Researcher: The target is the ProQ/FinO domain-containing protein from Rhizobium sp. MHM7A.

Target sequence: MRRSSLAWRRRMAKRLGQQDREAVLDFHKLLAKNHPQTFSDPASPVARLAPLKVGIHRDLCEKYPDVSKKTIRNFVNGYVYHPAYLRLTAVAQTNRIDLEGQVSGVVTEEQAQHSLALMEKHAAERKARQQSKSA

Starting binder: MDEDILELLRSIDDPEALEEAMELVEESEDMLRNPPSEKPPDVDLDDLDDDDDDDNLREIFRDIFRLALRQEIIEIRERYARRR

Backbone model:
């Protein structure tokens, strides 16, 4: 038996996560090179974050068939899970941009209400966790 | 905490701006540690494989989260500078 099968599983998962991170980072750099109006290089000191076109992941899959769908999913998820992105999409009528940086739709009222609800839920959950812990 | 985030925080002179920026840092870290069970409504990902690969979200999302957080902190600094 291994010294600790839980420790071995954690080391394996960390290594796989680092591989996935590297794939996402490489894809991000490629997108910044090819679509500079929409995506900033991950090392850039100045970035612009904007709501993305609904369905932009399908555009990415079509343009980059040699990039795994897992990498594309991970990139898009990393973009939309961040609280900064949710705050942008909580404002109705905010423009969405496509891969060329051009306006392609807006945040609808329904979408904005959903983002606001998620923000409020996350904030409440974070406060509850903070109250149950000593820093 | 990432070095570039620390350097950006050090560039903030206004104490209220710094306090707001530090709350955003904590929010970002909390999201990585405690990802929501609900997916955002903004993206339709039904076409993608959905394997159990969420164990290391912090590693996978690190660079995107850092970029988004940095942008928010810059906007806070600029907003408070303009209010003066």
């Amino acid at each position: 038996m291994r010294r600790s099968s839980l420790a071995w599983r954690r080391r394996m998962a960390k290594r796989l996560g680092q591989q996935d991170r590297e794939a996402v980072l490489d894809f991000h750099k490629l997108l910044a090179k090819n679509h500079p109006q929409t995506f900033s290089d991950p090392a850039s000191p100045v970035a612009r974050l904007a709501p993305l076109k609904v369905g932009i992941h399908r555009d990415l899959c079509e343009k980059y068939p040699d990039v795994s769908k897992k990498t594309i999913r991970n990139f898009v998820n990393g973009y939309v899970y961040h609280p900064a992105y949710l705050r942008l999409t909580a404002v109705a009528q905010t423009n969405r941009i496509d891969l060329e940086g051009q306006v392609s739709g807006v945040v609808t009222e329904e979408q904005a209400q959903h983002s606001l609800a998620l923000m409020e839920k996350h904030a409440a959950e974070r406060k509850a966790r903070q109250q149950s812990k000593s820093a | 905490m990432d070095e570039d985030i620390l350097e950006l925080l050090r560039s903030i002179d206004d104490p209220e701006a710094l306090e707001e920026a530090m709350e955003l840092v904590e929010e970002s870290e909390d999201m990585l540690r405690n990802p929501p069970s609900e997916k955002p409504p903004d993206v339709d990902l039904d076409d993608l494989d959905d394997d159990d690969d969420d164990d290391n979200l912090r590693e996978i999302f690190r660079d995107i989260f850092r970029l988004a957080l940095r942008q928010e902190i810059i906007e806070i600094r600029e907003r408070y500078a303009r209010r003066r």

Modeller: Every structure and effect on binding here is a computed prediction, not a measurement.

Researcher: Is binding better after p.Asp42Met and p.Leu67Ile in the binder, or not?

Modeller: It's predicted to be worse, so the start remains the working design. In the binder's loop, methionine gives up Asp42's salt bridge to target Arg96 and hydrogen bond to target Tyr85. On helix 3, residue 67 shifts from target Ala47 to Pro42. The lost polar bonds are a plausible cause, though neither substitution is isolated.

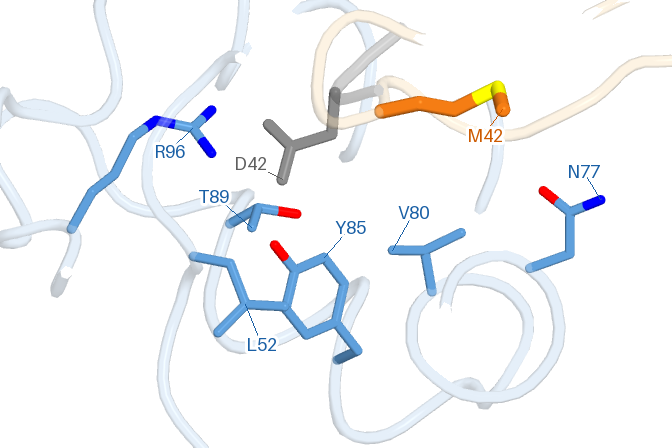
The p.Asp42Met site, old side chain gray and new orange, with target residues including Val80, Tyr85 and Arg96 in blue. Throughout, dashed lines are the polar contacts of just the one model drawn; the text counts only contacts that most of the models share.

Researcher: Could p.Glu23Asp give the binder a tighter hold?

Modeller: No, the predicted hold stays similar, and Glu23 stays. The shorter acid on helix 2 forms a salt bridge with target Arg126, but such pairs often add little when water competes.

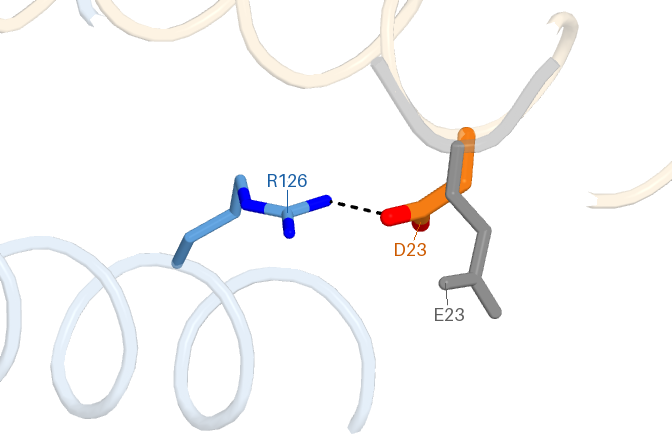
The p.Glu23Asp site with target Arg126.

Researcher: Would p.Gln71Val with p.Glu75Arg leave binding unaffected?

Modeller: No, predicted binding rises, and this becomes the working design. On helix 3, Val71 trades a hydrogen bond to target Ala47's backbone for packing against target Ala47, Arg48 and Leu49. Where Glu75 had no lasting partner, the longer Arg75 hydrogen-bonds to target Leu49's backbone and rests against target Leu88. Either substitution could supply the gain.

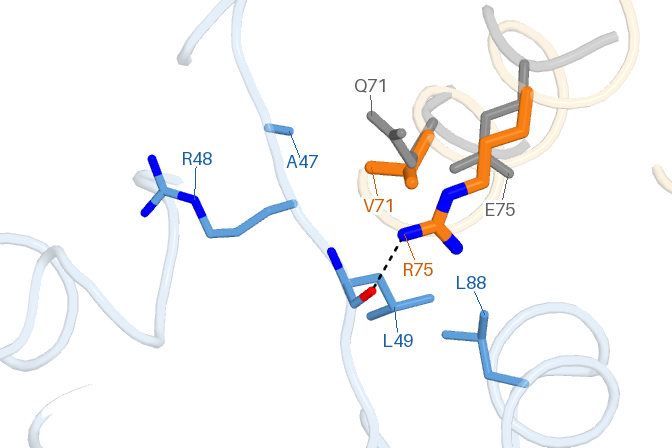
The p.Gln71Val and p.Glu75Arg sites with target Ala47, Arg48, Leu49 and Leu88.

Researcher: Predict the consequence of p.Met31Glu and p.Arg62Lys for target engagement.

Modeller: Probably weaker engagement, so both are dropped. Met31 on helix 2 lies against target Pro83 and His122, while glutamate keeps only Pro83, perhaps because a charge suits those rings poorly. Binder position 62 remains positive beside target Arg21.

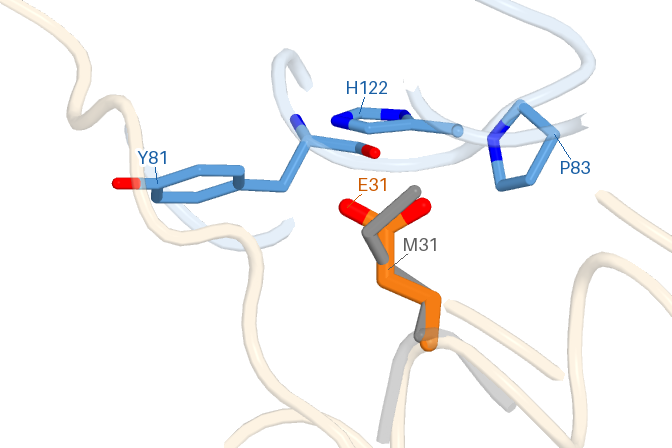
The p.Met31Glu site with target Tyr81, Pro83 and His122.

Researcher: Is the candidate with p.Glu20Asn and p.Asp63Arg an improvement on the working design?

Modeller: No, it's a large predicted step backward and is discarded. The binder gets no reliable placement, so its new contacts are unknown. Its Glu20 and Asp63 formed salt bridges with target Arg87 and Arg21, respectively. Both acids are gone, and arginine at 63 may repel target Arg21.

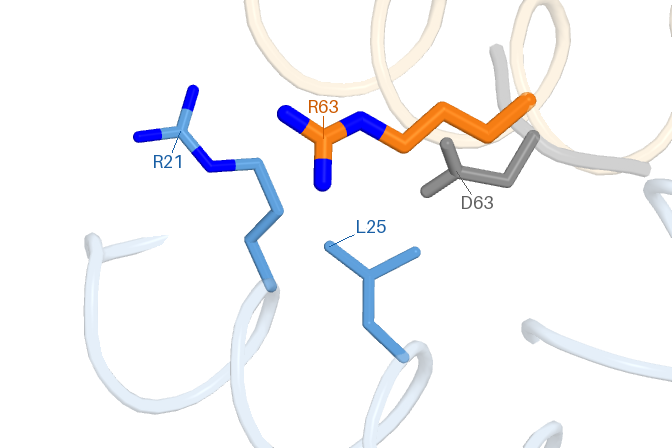
The p.Asp63Arg site with target Arg21 and Leu25.

Researcher: Do p.Phe65Trp and p.Leu69Trp tend to improve or spoil binding?

Modeller: They tend to spoil it in the prediction, so neither stays. On helix 3, Trp65 adds a hydrogen bond to target Gly78's backbone, but Trp69 only grazes target His82, where leucine sat firmly. Binder Ser28 also loses its hydrogen bond to that histidine, suggesting that the larger rings crowd this patch.

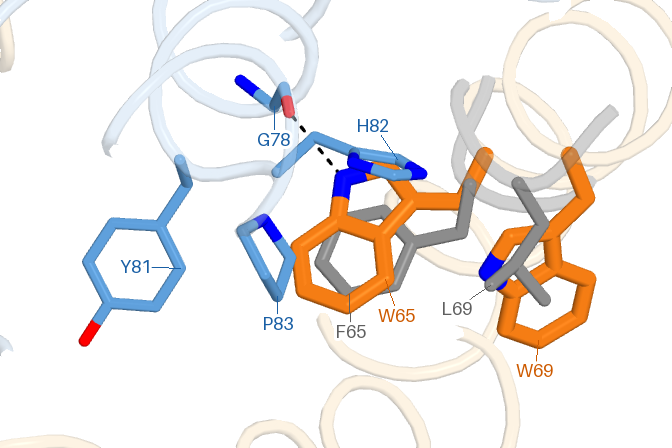
The p.Phe65Trp and p.Leu69Trp sites with target Gly78, Tyr81, His82 and Pro83.

Researcher: Is binding better after p.Glu26Ala and p.Ala68Leu, or not?

Modeller: Better, yes, as modelled, and both are carried forward. On helix 3, Leu68 keeps alanine's contact with target His82 and also reaches target Tyr79. Position 26 on helix 2 just brushes target Arg126 either way. Leucine filling space beside the rings seems the likelier cause, though the pairing leaves that open.

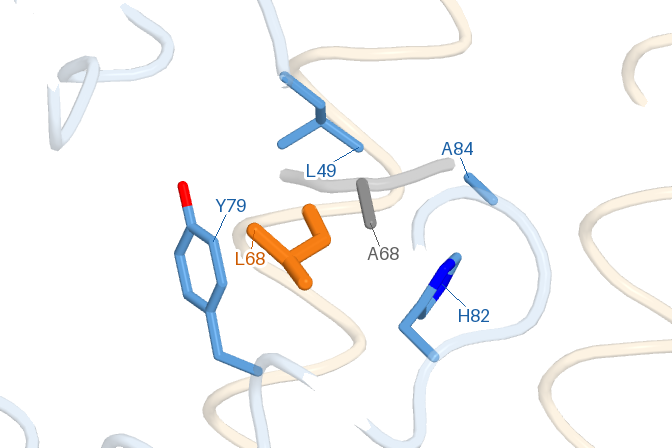
The p.Ala68Leu site with target Tyr79 and His82.

Researcher: Could p.Leu67Phe give the binder a tighter hold?

Modeller: Yes, a tighter hold is predicted, and it joins the working design. Leucine here touches target His28 and Pro42; phenylalanine keeps both and adds target Ser40 and Pro45. Its broad, flat ring probably suits the prolines of this target loop.

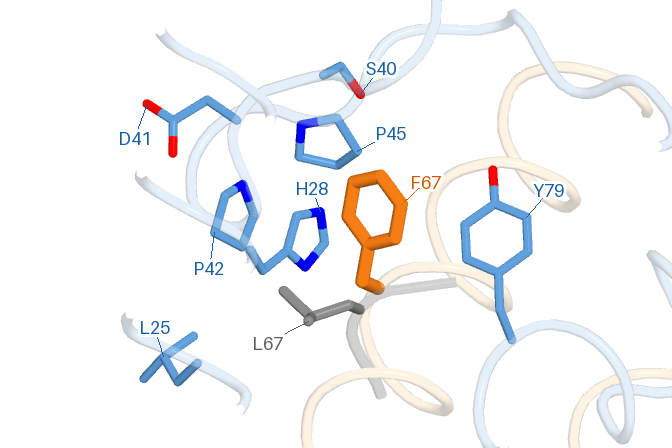
The p.Leu67Phe site with target His28, Ser40, Pro42 and Pro45.

Researcher: Would p.Asp42Tyr with p.Ile64Arg leave binding unaffected?

Modeller: No, computed binding drops, so neither is kept. Tyr42 meets target Gln111 but loses aspartate's bonds to target Tyr85 and Arg96. On helix 3, Arg64 hydrogen-bonds to target His28, yet loses target Tyr79 and brings a charge among nonpolar groups. Either could be costly.

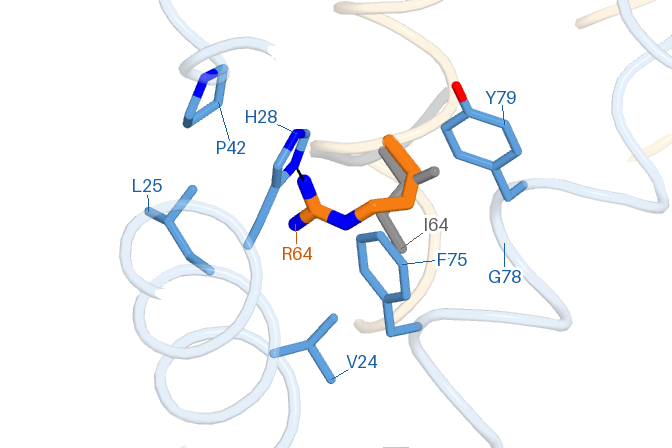
The p.Ile64Arg site with target Val24, His28, Phe75 and Tyr79.

Researcher: What do you predict for engagement with p.Pro41Ala and p.Asp49Ala?

Modeller: Probably no change, and the working design stands. Both lie in the binder's loop. Ala41 keeps target His114 while losing target Gln111 and Ser115, which seem dispensable. Position 49 has no stable partner before or after.

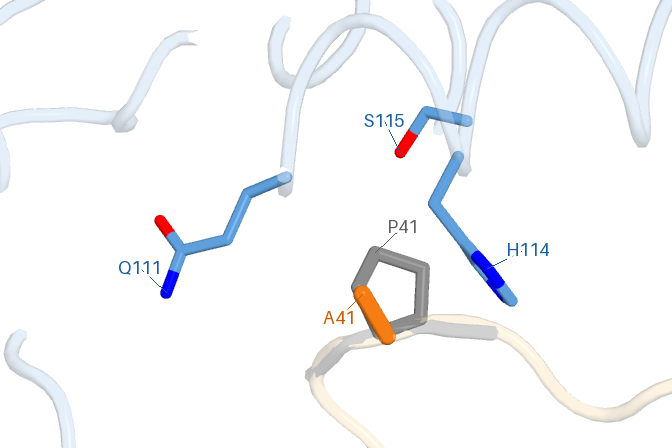
The p.Pro41Ala site with target Gln111, His114 and Ser115.

Researcher: Is the candidate with p.Glu59Asp and p.Arg70Tyr an improvement?

Modeller: No, it's a predicted step backward and is set aside. On helix 3, the shorter Asp59 loses the salt bridge to target Arg21. Tyr70 leans on target Pro42 but lacks arginine's hydrogen bond to that backbone and its contact with target Pro45. Either loss might matter.

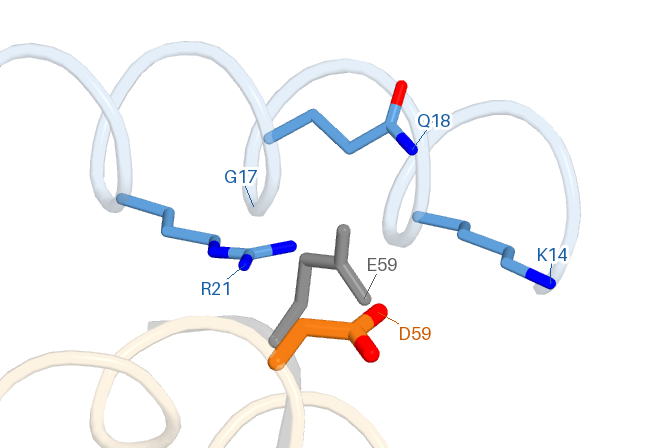
The p.Glu59Asp site with target Gly17, Gln18 and Arg21.

Researcher: Do p.Asp30Gln and p.Ile64Leu tend to improve or spoil binding?

Modeller: They're expected to spoil it, so both are left out. Neutral Gln30 on helix 2 forfeits the salt bridge to target Arg129. Leu64, branching differently from isoleucine, no longer touches target Val24. Both charge and shape may contribute.

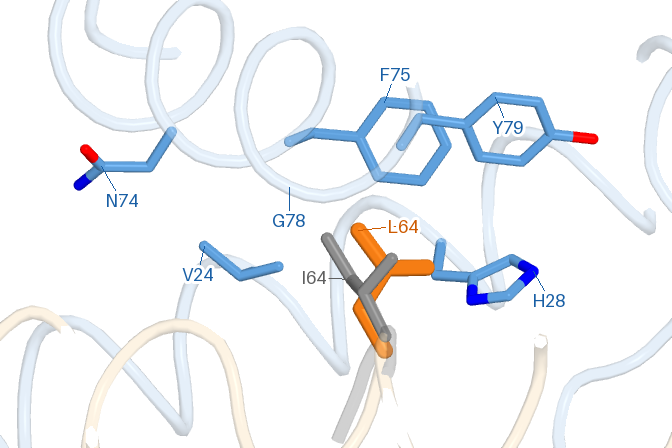
The p.Ile64Leu site with target Val24, Phe75, Gly78 and Tyr79.

Researcher: Is binding better after p.Leu24Ile and p.Pro41Phe, or not?

Modeller: Not better; it's about unchanged in the prediction, and neither is adopted. Ile24 on helix 2 settles against target Pro83, which leucine only skims. Phe41 keeps target Gln111 and His114 but loses Ser115, so its bulk finds no new partner.

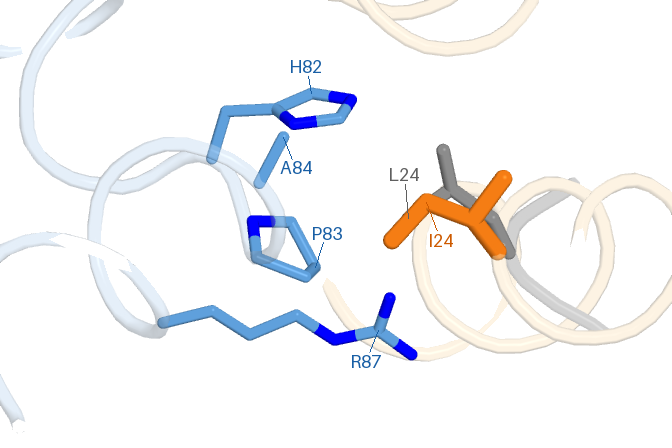
The p.Leu24Ile site with target His82, Pro83, Ala84 and Arg87.

Researcher: Could p.Glu23Asp tighten the hold of the present working design?

Modeller: No, the modelled hold stays similar, so glutamate remains. This time Glu23 has the salt bridge to target Arg126 and aspartate loses it. Since neither gaining nor losing that bridge shifts the outcome, it appears to contribute little.

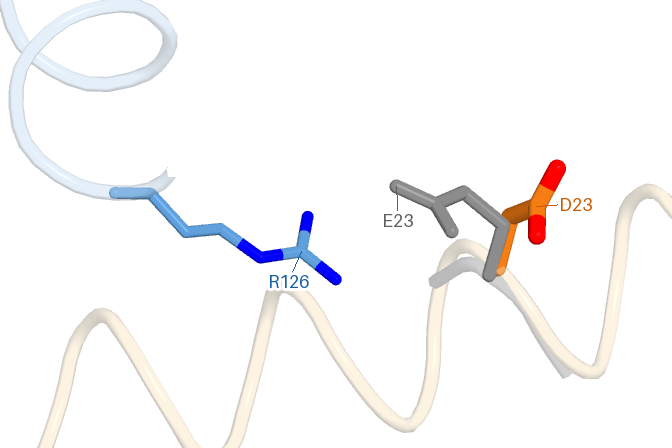
The p.Glu23Asp site with target Arg126.

Researcher: Is it true that p.Leu48Ile would leave binding unaffected?

Modeller: Yes, predicted binding is essentially unaffected, and leucine stays. This binder loop residue only grazes target Asn77, so isoleucine gives up little by making no lasting contact.

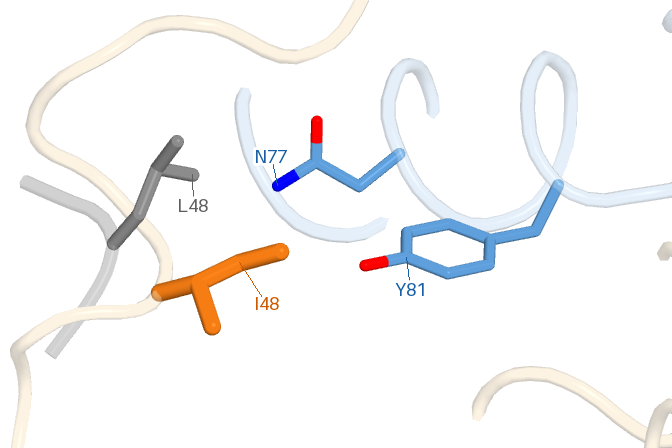
The p.Leu48Ile site with target Asn77 and Tyr81.

Researcher: Predict the consequence of p.Pro41Ala alone.

Modeller: Probably no change in engagement, so proline is retained. Alanine still touches target Gln111 and His114, though not Ser115, and binder Glu38 loses its hydrogen bond to target His114. The proline ring appears unnecessary here.

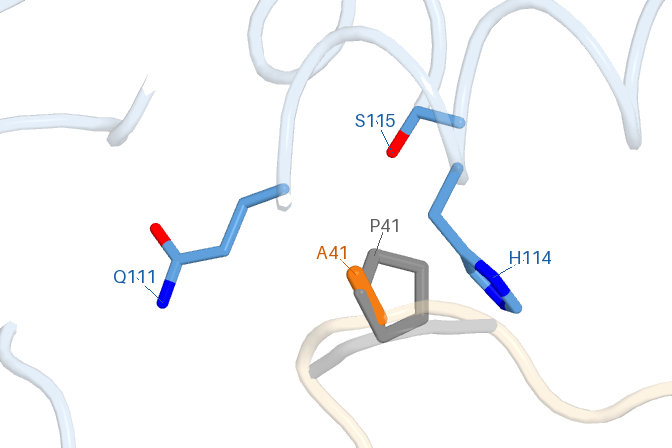
The p.Pro41Ala site with target Gln111, His114 and Ser115.

Researcher: Is the candidate with p.Leu48Glu and p.Leu69Phe an improvement?

Modeller: No, it's predicted to be far worse and is discarded. Glu48 finds no steady partner. Phe69 presses on target His82, which leucine now only brushes, and binder Ser28 loses its hydrogen bond there, as in the Trp69 candidate. Crowding is possible, but the contacts don't explain so large a drop.

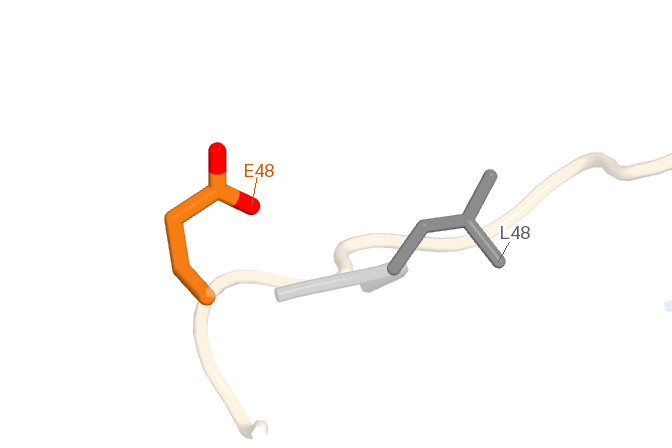
The p.Leu48Glu site, with the old binder laid onto the new pose and no target residue close enough to draw.

Researcher: Does p.Glu59Gln tend to improve or spoil binding?

Modeller: It seems to do neither in the prediction, so Glu59 stays. Glutamine exchanges the salt bridge to target Arg21 for packing against target Gly17 and Gln18. That charge looks replaceable, so the earlier Asp59 candidate may suffer from its shorter reach or from Tyr70.

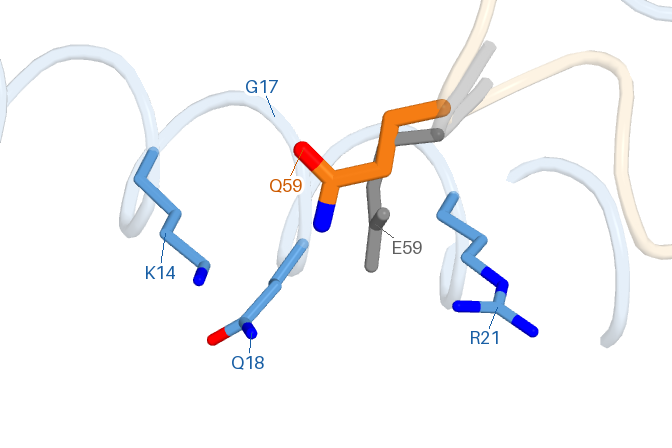
The p.Glu59Gln site with target Gly17, Gln18 and Arg21.

Researcher: Is binding better after p.Ile64Met, or not?

Modeller: It's predicted to be worse, and isoleucine stays. Both side chains touch target Val24, Phe75, Gly78 and Tyr79, so those contacts don't explain it. Arginine and leucine also appear here in weaker candidates, suggesting that isoleucine's stiff, beta-branched shape fits best.

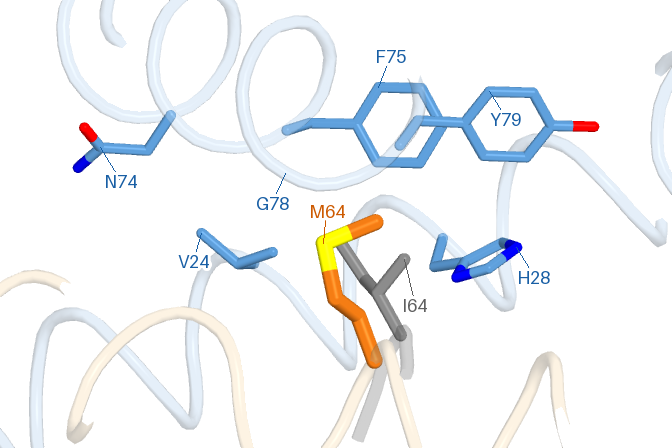
The p.Ile64Met site with target Val24, Phe75, Gly78 and Tyr79.

Researcher: Which design is best overall?

Modeller: The one carrying p.Glu26Ala, p.Leu67Phe, p.Ala68Leu, p.Gln71Val and p.Glu75Arg. It is predicted to bind far better than the start, with a confidently modelled interface.

Final binder: MDEDILELLRSIDDPEALEEAMELVAESEDMLRNPPSEKPPDVDLDDLDDDDDDDNLREIFRDIFRFLLRVEIIRIRERYARRR

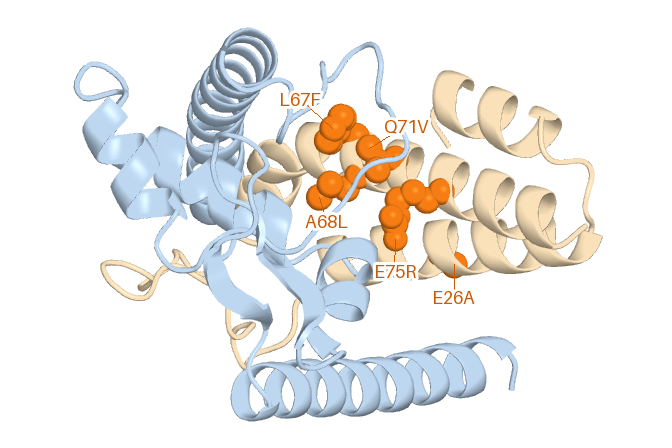
The whole final complex, target pale blue and binder pale orange, with side chains that differ from the start as orange spheres.

Researcher: What does this target want from a binder?

Modeller: The predictions favor well-fitted nonpolar side chains along binder helix 3. The clearest cases are isoleucine at 64, against target Val24, Phe75 and Tyr79, and phenylalanine at 67, against target His28, Pro42 and Pro45. Paired substitutions also support leucine at 68, valine at 71 and arginine at 75, reaching toward target Leu49.

Less certainly, they favor keeping binder Met31, Arg70 and the aspartates at 30, 42 and 63, which meet target Arg129, Arg96 and Arg21, respectively. Binder positions 23 and 41 look tolerant.

They argue against methionine at 64 and, from pairs only, against positive charge at 63 or 64 and bulky rings at 69, where the hydrogen bond from binder Ser28 to target His82 seems worth protecting.